# An antibody against the helices of OTUD6B-like

A methionine sits amid the charged helices of this site on the deubiquitinase OTUD6B-like, from jawed vertebrates, offering a hydrophobic foothold to an antibody Fv. Every structure and verdict here is a computed prediction, not a laboratory measurement.

Target: MEGSEDEETEAGGPLQQLVKRQRREKRELQAKIQGMKNAVPKNDKKRRKQLAEEVAKLEAELEQKHKEELKQLKEAMPEQNKVYSLTSA

Starting antibody: VH: EVQLVESGGGLVKPGGSLRLSCAASGFTLRNLLMHWVRQAPGKGLEWVSSIITKLGFTYYADSVKGRFTISRDNSGNSLFLQMNSLRVEDTAVYYCARERRLGPPSPRGELTINWGQGTLVTVSS VL: QSVLTQTPSASGTPGQRVTISCSGSRSNIRANLLYWFQQFPGAAPQLLIYRASKRASGVPARFSGSKSDTSASLAISGLRSEDEAHYYCAAWDVSTGRAVFGGGTKVTVL

Structure prediction before any mutation:
């Protein structure tokens, strides 16, 4: 039942939309990384080491970006039925 | 304001050499994927070479491997293509192109490609 | 010989919808690293669509892109005479780590 990652026409809540985008960004990064790895000759240890270091930085930067985006969304969203209830006095 | 300006094209005999330049402005030539793409008269676009500017890693189409060398000068904000052993089939307009590197380099999340206006290389006896 | 296969031409009258196809493989189309460029005669190519379906800044909404695992499509709805140009698809090929291009499609407005 795994289709391609289709463009969903129905908007989910802000969290669902953010997670969908973050998943897409991870997939795109991995595709670029895999191409870069495949383009470096296996016997070129220097370039493979340099690439591995850059890949680690790219993955860490994306992970940090995604963590910050989730934190900012959580801080912007009111609690459903506590401090931000419309029925509060 | 992002601009890429190619230069160094001209008429050359088969077996000759040319060095193309691409001057970049409106951005720094660091942490980018840069390309040379050519277009023979009346034909489509053909990828020629790429460089990951941070790493200095270079990639070439099979048709030019061993004859062409891509390089960059990050401090001078320029991209180069050294073309040796030129053949008639290398006749084309040569474009440089900027591609933002993969990953989260931009808060807007937009991936873009910018093209220069091209420089004509004619290889003819 | 283009790695990505495009039909060489397409045509329509003003107001019609024209669809351009780009056939490749899972190693180049499946990832969302696919672009469409528009090129007018005598001019450099310009980015039209990135990530297979996102319009570049300033591109009218009548241009749309989509893809499957092995093919991509560019649709032009409400065709106008100013849309007469060559259209190229391009993609990152994961198996080789190279950019690959289609052969181009000339769109003619009748």
């Amino acid at each position: 039942m795994e289709g391609s990652e289709d463009e969903e026409t129905e908007a989910g809540g802000p969290l669902q939309q953010l997670v969908k985008r973050q998943r897409r960004e991870k997939r795109e990064l991995q595709a670029k990384i895999q191409g870069m790895k495949n383009a470096v000759p296996k016997n070129d240890k220097k370039r493979r080491k340099q690439l591995a270091e850059e890949v680690a930085k790219l993955e860490a930067e994306l992970e940090q970006k995604h963590k910050e985006e989730l934190k900012q969304l959580k801080e912007a969203m009111p609690e459903q039925n506590k401090v931000y209830s419309l029925t509060s006095a | 304001e992002v601009q890429l300006v190619e230069s160094g094209g001209g008429l050359v005999k088969p077996g000759g050499s040319l060095r193309l330049s691409c001057a970049a402005s409106g951005f720094t030539l660091r942490n980018l994927l840069m390309h040379w793409v050519r277009q023979a008269p009346g034909k489509g676009l053909e990828w020629v070479s790429s460089i990951i500017t941070k790493l200095g890693f270079t990639y070439y189409a099979d048709s030019v491997k061993g004859r062409f060398t891509i390089s960059r000068d990050n401090s001078g904000n320029s991209l180069f293509l050294q073309m040796n052993s030129l053949r008639v089939e290398d006749t084309a307009v040569y474009y440089c192109a900027r591609e933002r590197r993969l990953g989260p380099p931009s808060p807007r999340g937009e991936l873009t490609i910018n093209w220069g206006q091209g420089t004509l290389v004619t290889v003819s006896s | 010989q283009s790695v990505l296969t495009q039909t060489p031409s397409a045509s329509g009258t003003p107001g019609q919808r024209v669809t351009i196809s780009c056939s490749g493989s899972r190693s180049n189309i499946r990832a969302n690293l696919l672009y469409w460029f528009q090129q007018f005669p005598g001019a450099a190519p310009q980015l039209l669509i990135y990530r297979a379906s996102k319009r570049a800044s300033g591109v009218p909404a009548r241009f749309s892109g989509s893809k499957s695992d092995t093919s991509a499509s560019l649709a032009i709805s409400g065709l106008r005479s100013e849309d007469e140009a060559h259209y190229y698809c391009a993609a990152w090929d994961v198996s080789t780590g190279r950019a690959v291009f289609g052969g181009g499609t000339k769109v003619t407005v009748l």

Antibody residues are marked HC (heavy chain) or LC (light chain) and numbered sequentially along each chain. Unmarked residues belong to the target.

## HC R101L and LC N32D

HC Arg101 in CDR-H3 has no lasting contact, and LC Asn32 in CDR-L1 grazes Arg24 and Glu28. Does this pair help, hurt or make no difference?

It helps greatly in the prediction, and both mutations carry forward. The pose shifts: HC Leu101 packs against Lys32 and Leu58, while LC Asp32 forms a salt bridge with Arg27 despite neighbouring Glu28. Hydrophobic packing and charge pairing may both contribute.

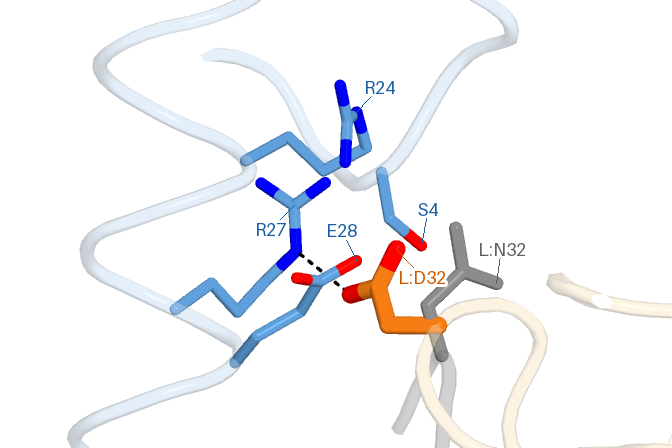
LC N32D near Arg24, Arg27 and Glu28, with the old side chain gray, the new one orange and target residues blue. Here and below, any dashes link polar atoms that lie close in one sampled model; only those that persist from model to model count as bonds in the text.

## LC W92M and LC T96V

In CDR-L3, LC Trp92 covers Lys32, Gly35 and Met36 and hydrogen-bonds to the Ala31 backbone. LC Thr96 brushes Gly35 and Ala39. Is this candidate predicted to improve on the best design so far?

No, it is a step backward. LC Met92 holds no contact, and LC Val96 stays peripheral. A flexible chain probably cannot replace the broad ring lying against the helix.

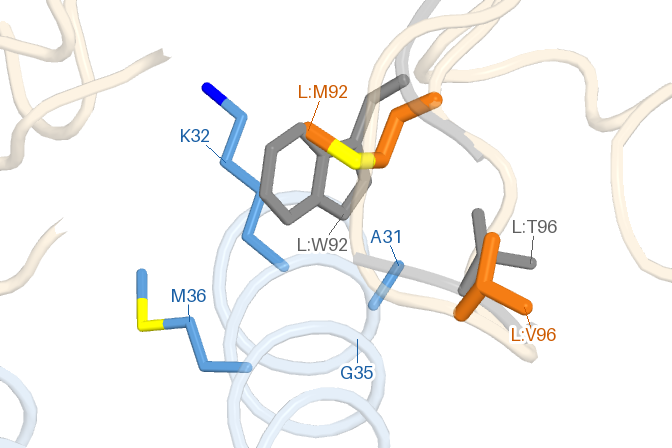
LC W92M and LC T96V with Ala31, Lys32, Gly35 and Met36.

## HC L101V and HC P105V

HC Leu101 rests on Lys32 and Leu58, and HC Pro105 on Arg21. Is predicted binding worse or better with two valines?

Worse. HC Val101 reaches only Leu58, and HC Val105 lies against Lys65, Glu68 and Glu69. The shorter reach, or a loop rearranged without its proline, could be responsible.

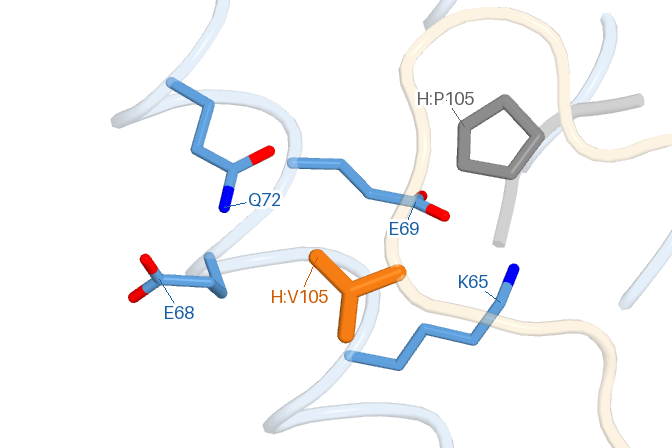
HC P105V near Lys65, Glu68 and Glu69, with the old binder overlaid on the new pose.

## HC Y59D and LC T96Y

HC Tyr59 in CDR-H2 packs against Met36 and Ala39, while LC Thr96 skims the surface. How do these mutations rate?

They are predicted to be neutral and are set aside. HC Asp59 trades that packing for a salt bridge with Arg47, perhaps an even exchange. LC Tyr96 remains marginal.

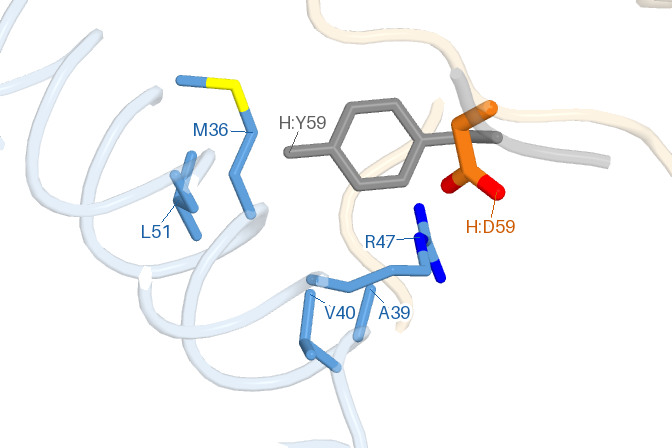
HC Y59D with Met36, Ala39 and Arg47.

## LC K54D and LC T96M

LC Lys54 in CDR-L2 has no stable partner, and LC Thr96 only grazes Gly35 and Ala39. Should we expect an improvement?

No, the prediction is roughly equal, so neither is kept. LC Asp54 finds no partner and LC Met96 gains nothing. Both positions seem too peripheral for these changes to matter.

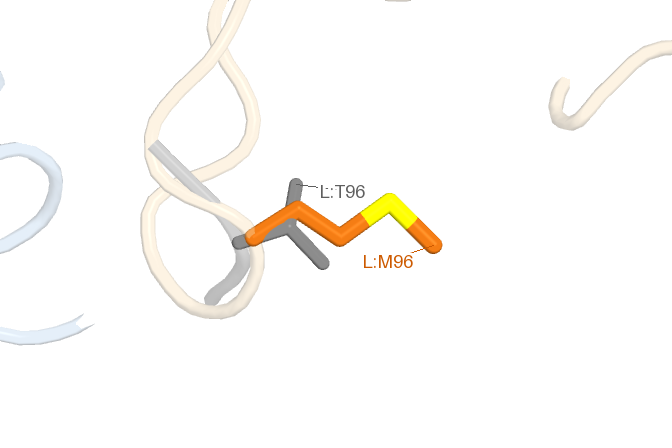
LC T96M, with no target residue close enough to draw.

## LC D32Y and LC R51Y

LC Asp32 pairs with Arg27 and touches Glu28. LC Arg51 lies against the like-charged Arg24. Do tyrosines make modelled binding worse or better?

Much worse. LC Tyr32 packs against Arg27 and LC Tyr51 against Glu28, but the salt bridge disappears, as do several CDR-H2 contacts. This charged patch may suit charged partners better than rings.

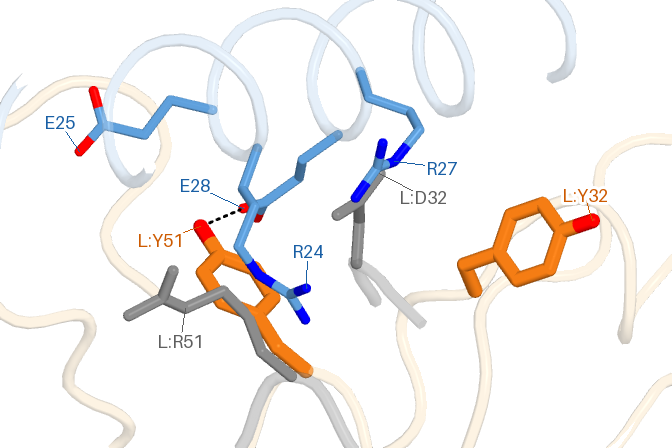
LC D32Y and LC R51Y near Arg24, Arg27 and Glu28, with the old binder overlaid on the new pose.

## HC E99D and LC R30G

HC Glu99 forms a salt bridge with Lys32, and LC Arg30 brushes Ala31. Helpful, harmful or neutral?

Neutral in the prediction, and the pair is dropped. The shorter HC Asp99 hardly reaches Lys32, LC Gly30 makes no contact, and LC Asp32 loses its bridge to Arg27. The contacts do not explain why these losses cost so little.

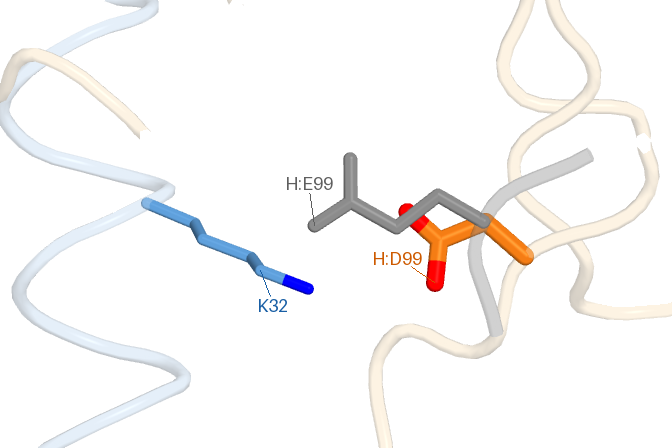
HC E99D beside Lys32.

## HC L55Q and HC P107N

HC Leu55 packs against Glu53 and Glu54, with a backbone hydrogen bond to the latter. HC Pro107 has no settled contact. Is this candidate a predicted advance?

No, it is about level and is not adopted. HC Gln55 keeps the hydrogen bond and rests on Glu54 and Lys57, while HC Asn107 grazes Arg21. A backbone bond can survive a side-chain swap, which may explain the tolerance.

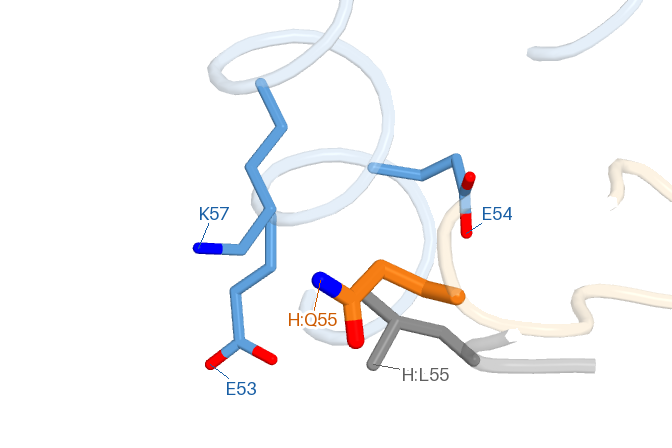
HC L55Q with Glu53, Glu54 and Lys57.

## HC F57W and HC L102P

HC Phe57 nestles among Val40, Arg47, Gln50, Leu51 and Glu54. HC Leu102 lies on Glu61 and Leu62. Is binding expected to be worse or better?

Far worse. HC Trp57 adds a hydrogen bond to Gln50 but leaves Glu54, and neighbouring CDR-H2 contacts vanish. HC Pro102 moves to Glu28 and Leu29. Either the larger ring or a proline-distorted CDR-H3 might be responsible.

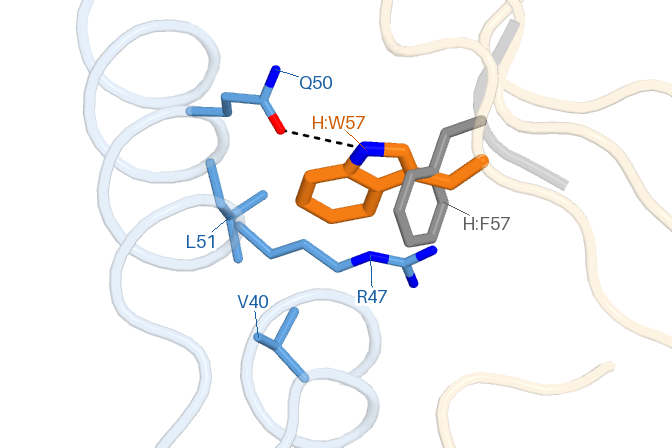
HC F57W among Val40, Arg47, Gln50 and Leu51, with the old binder overlaid on the new pose.

## LC K54T and LC G97R

LC Lys54 is unengaged, while LC Gly97 lightly touches Gly35, Met36 and Ala39. Do these mutations help or hurt, or neither?

They hurt badly in the prediction, leaving no reliable pose. Since LC position 54 tolerates aspartate, suspicion falls on LC Arg97, which may not fit where glycine approaches the helix.

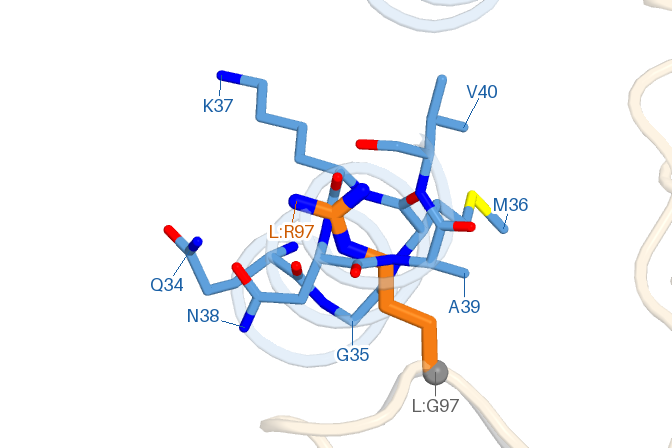
LC G97R overlaid on the earlier design's pose, near Gly35, Met36 and Ala39.

## HC L32H and LC W92Q

HC Leu32 in CDR-H1 has no regular contact. LC Trp92 spans the helix from Ala31 to Met36. Is this candidate expected to beat the best design so far?

No, it falls behind. HC His32 is also unengaged, and LC Gln92 merely grazes Lys32. As with methionine, losing the ring's packing is the likely cost.

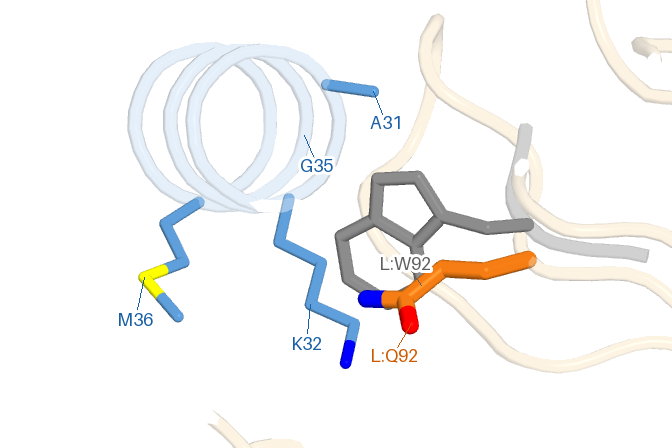
LC W92Q with Ala31, Lys32, Gly35 and Met36.

## HC K54R and HC E99D

HC Lys54 just reaches Lys57, and HC Glu99 pairs with Lys32. Is predicted binding worse or better?

Better, and both mutations carry forward. HC Arg54 packs along Lys57 despite their like charges and forms a salt bridge with Glu61. HC Asp99 keeps the Lys32 bridge this time, though LC Trp92 loses its Ala31 and Gly35 contacts. HC E99D also appears in a neutral pair, so the arginine is the likelier contributor, without being isolated.

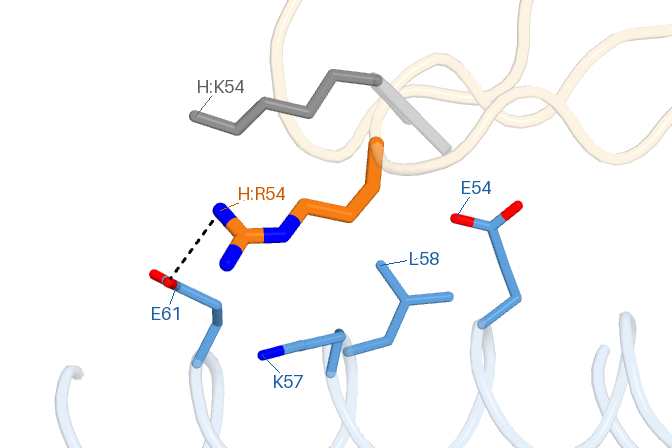
HC K54R near Lys57 and Glu61, with the old binder overlaid on the new pose.

## HC F57I and LC V94P

HC Phe57 fills the patch around Val40 and Leu51. LC Val94 packs against Ala31 and Gln34, and its backbone hydrogen-bonds to Asn38. How does this pair rate?

It is predicted to hurt severely, and no convincing pose emerges. Isoleucine offers less surface than phenylalanine, and proline restricts the backbone and lacks an amide hydrogen. This candidate alone cannot separate those effects.

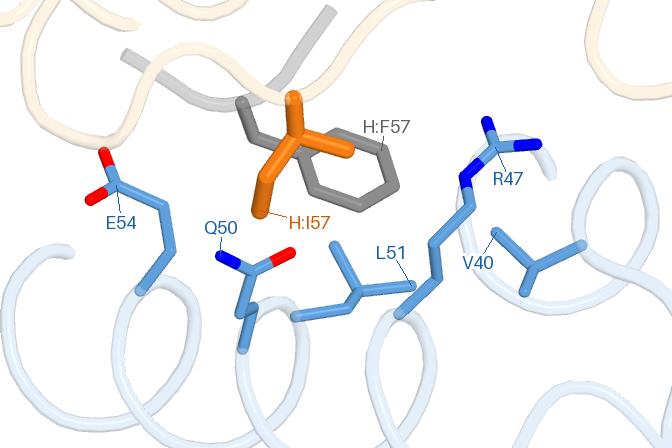
HC F57I with Val40, Arg47, Gln50, Leu51 and Glu54.

## HC G103R and LC V94P

HC Gly103 skims Glu25 and Lys65, while LC Val94 sits against Ala31, Gln34 and Asn38. Does the prediction show an improvement?

No, it shows a large step backward, again without a dependable pose. The shared proline may disrupt CDR-L3, although HC Arg103 could also crowd the interface.

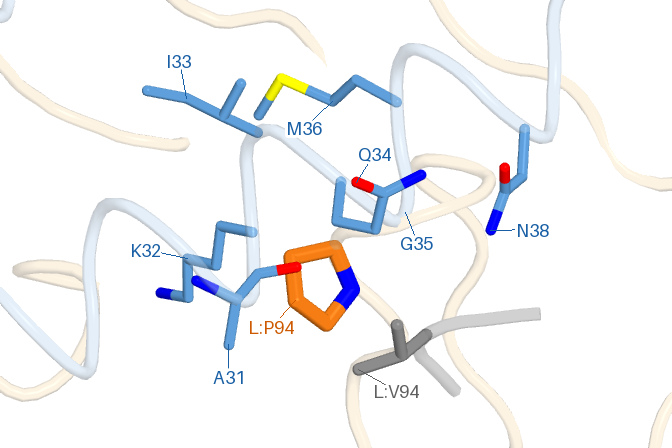
LC V94P overlaid on the earlier design's pose, near Ala31, Gln34 and Asn38.

## LC D32Q and LC V94Q

LC Asp32 bridges to Arg27, and LC Val94 rests on Ala31 and Gln34. Do glutamines make computed binding worse or better?

Much worse. LC Gln32 touches Glu28 but has no salt bridge. LC Gln94 retains Gln34 and the Asn38 bond but leaves Ala31, and LC Gly97 loses its backbone bond to Gly35. Lost charge and poorer packing may both count.

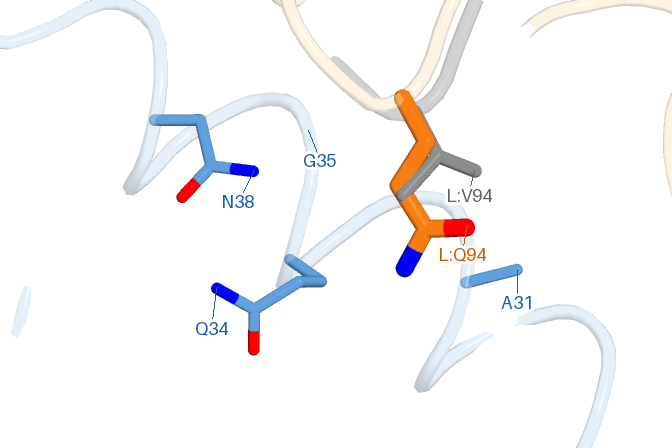
LC V94Q with Ala31, Gln34, Gly35 and Asn38.

## HC F57I and LC A99W

HC Phe57 contacts Val40, Arg47, Gln50, Leu51 and Glu54, while LC Ala99 has no steady partner. Helpful, harmful or neutral?

Neutral in the prediction, so neither is kept. HC Ile57 holds Gln50, Leu51 and Glu54, and a new bridge from HC Arg54 to Glu54 may offset its losses. LC Trp99 stays unengaged. This tolerance points to LC V94P as the main problem in the earlier pairing.

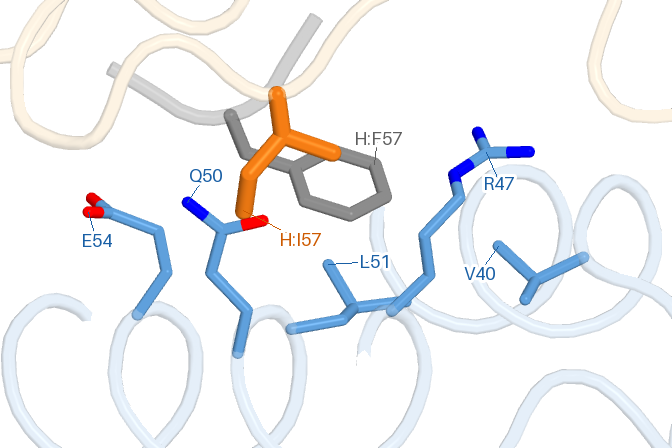
HC F57I with Val40, Arg47, Gln50, Leu51 and Glu54.

## What the target wants

The best design overall carries HC K54R, HC E99D, HC R101L and LC N32D. It is predicted to bind far better than the starting antibody, with moderate confidence in its interface.

Final antibody: VH: EVQLVESGGGLVKPGGSLRLSCAASGFTLRNLLMHWVRQAPGKGLEWVSSIITRLGFTYYADSVKGRFTISRDNSGNSLFLQMNSLRVEDTAVYYCARDRLLGPPSPRGELTINWGQGTLVTVSS VL: QSVLTQTPSASGTPGQRVTISCSGSRSNIRADLLYWFQQFPGAAPQLLIYRASKRASGVPARFSGSKSDTSASLAISGLRSEDEAHYYCAAWDVSTGRAVFGGGTKVTVL

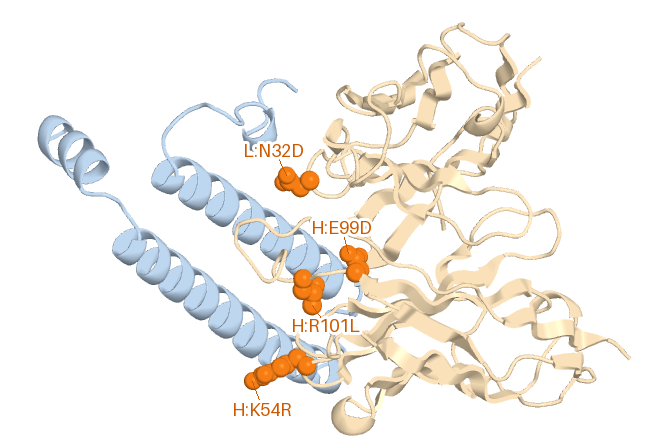
The final complex, with the target pale blue, the binder pale orange and side chains that differ from the start as orange spheres.

The predictions favor hydrophobic packing across the helices: LC Trp92 over Lys32 and Met36, HC Leu101 and HC Leu102 around Leu29 and Leu58, and LC Val94 against Ala31. HC position 57 suits phenylalanine or isoleucine beside Leu51. Around this core, they favor acids at LC position 32 and HC position 99, facing Arg27 and Lys32, and arginine at HC position 54, reaching Glu61.

Because every mutation is tested in a pair, individual effects remain inferences. The predictions caution against removing the LC Trp92 ring or the LC Asp32 charge, putting proline at LC position 94 or HC position 102, and replacing LC Gly97 or HC Gly103 with bulky arginine.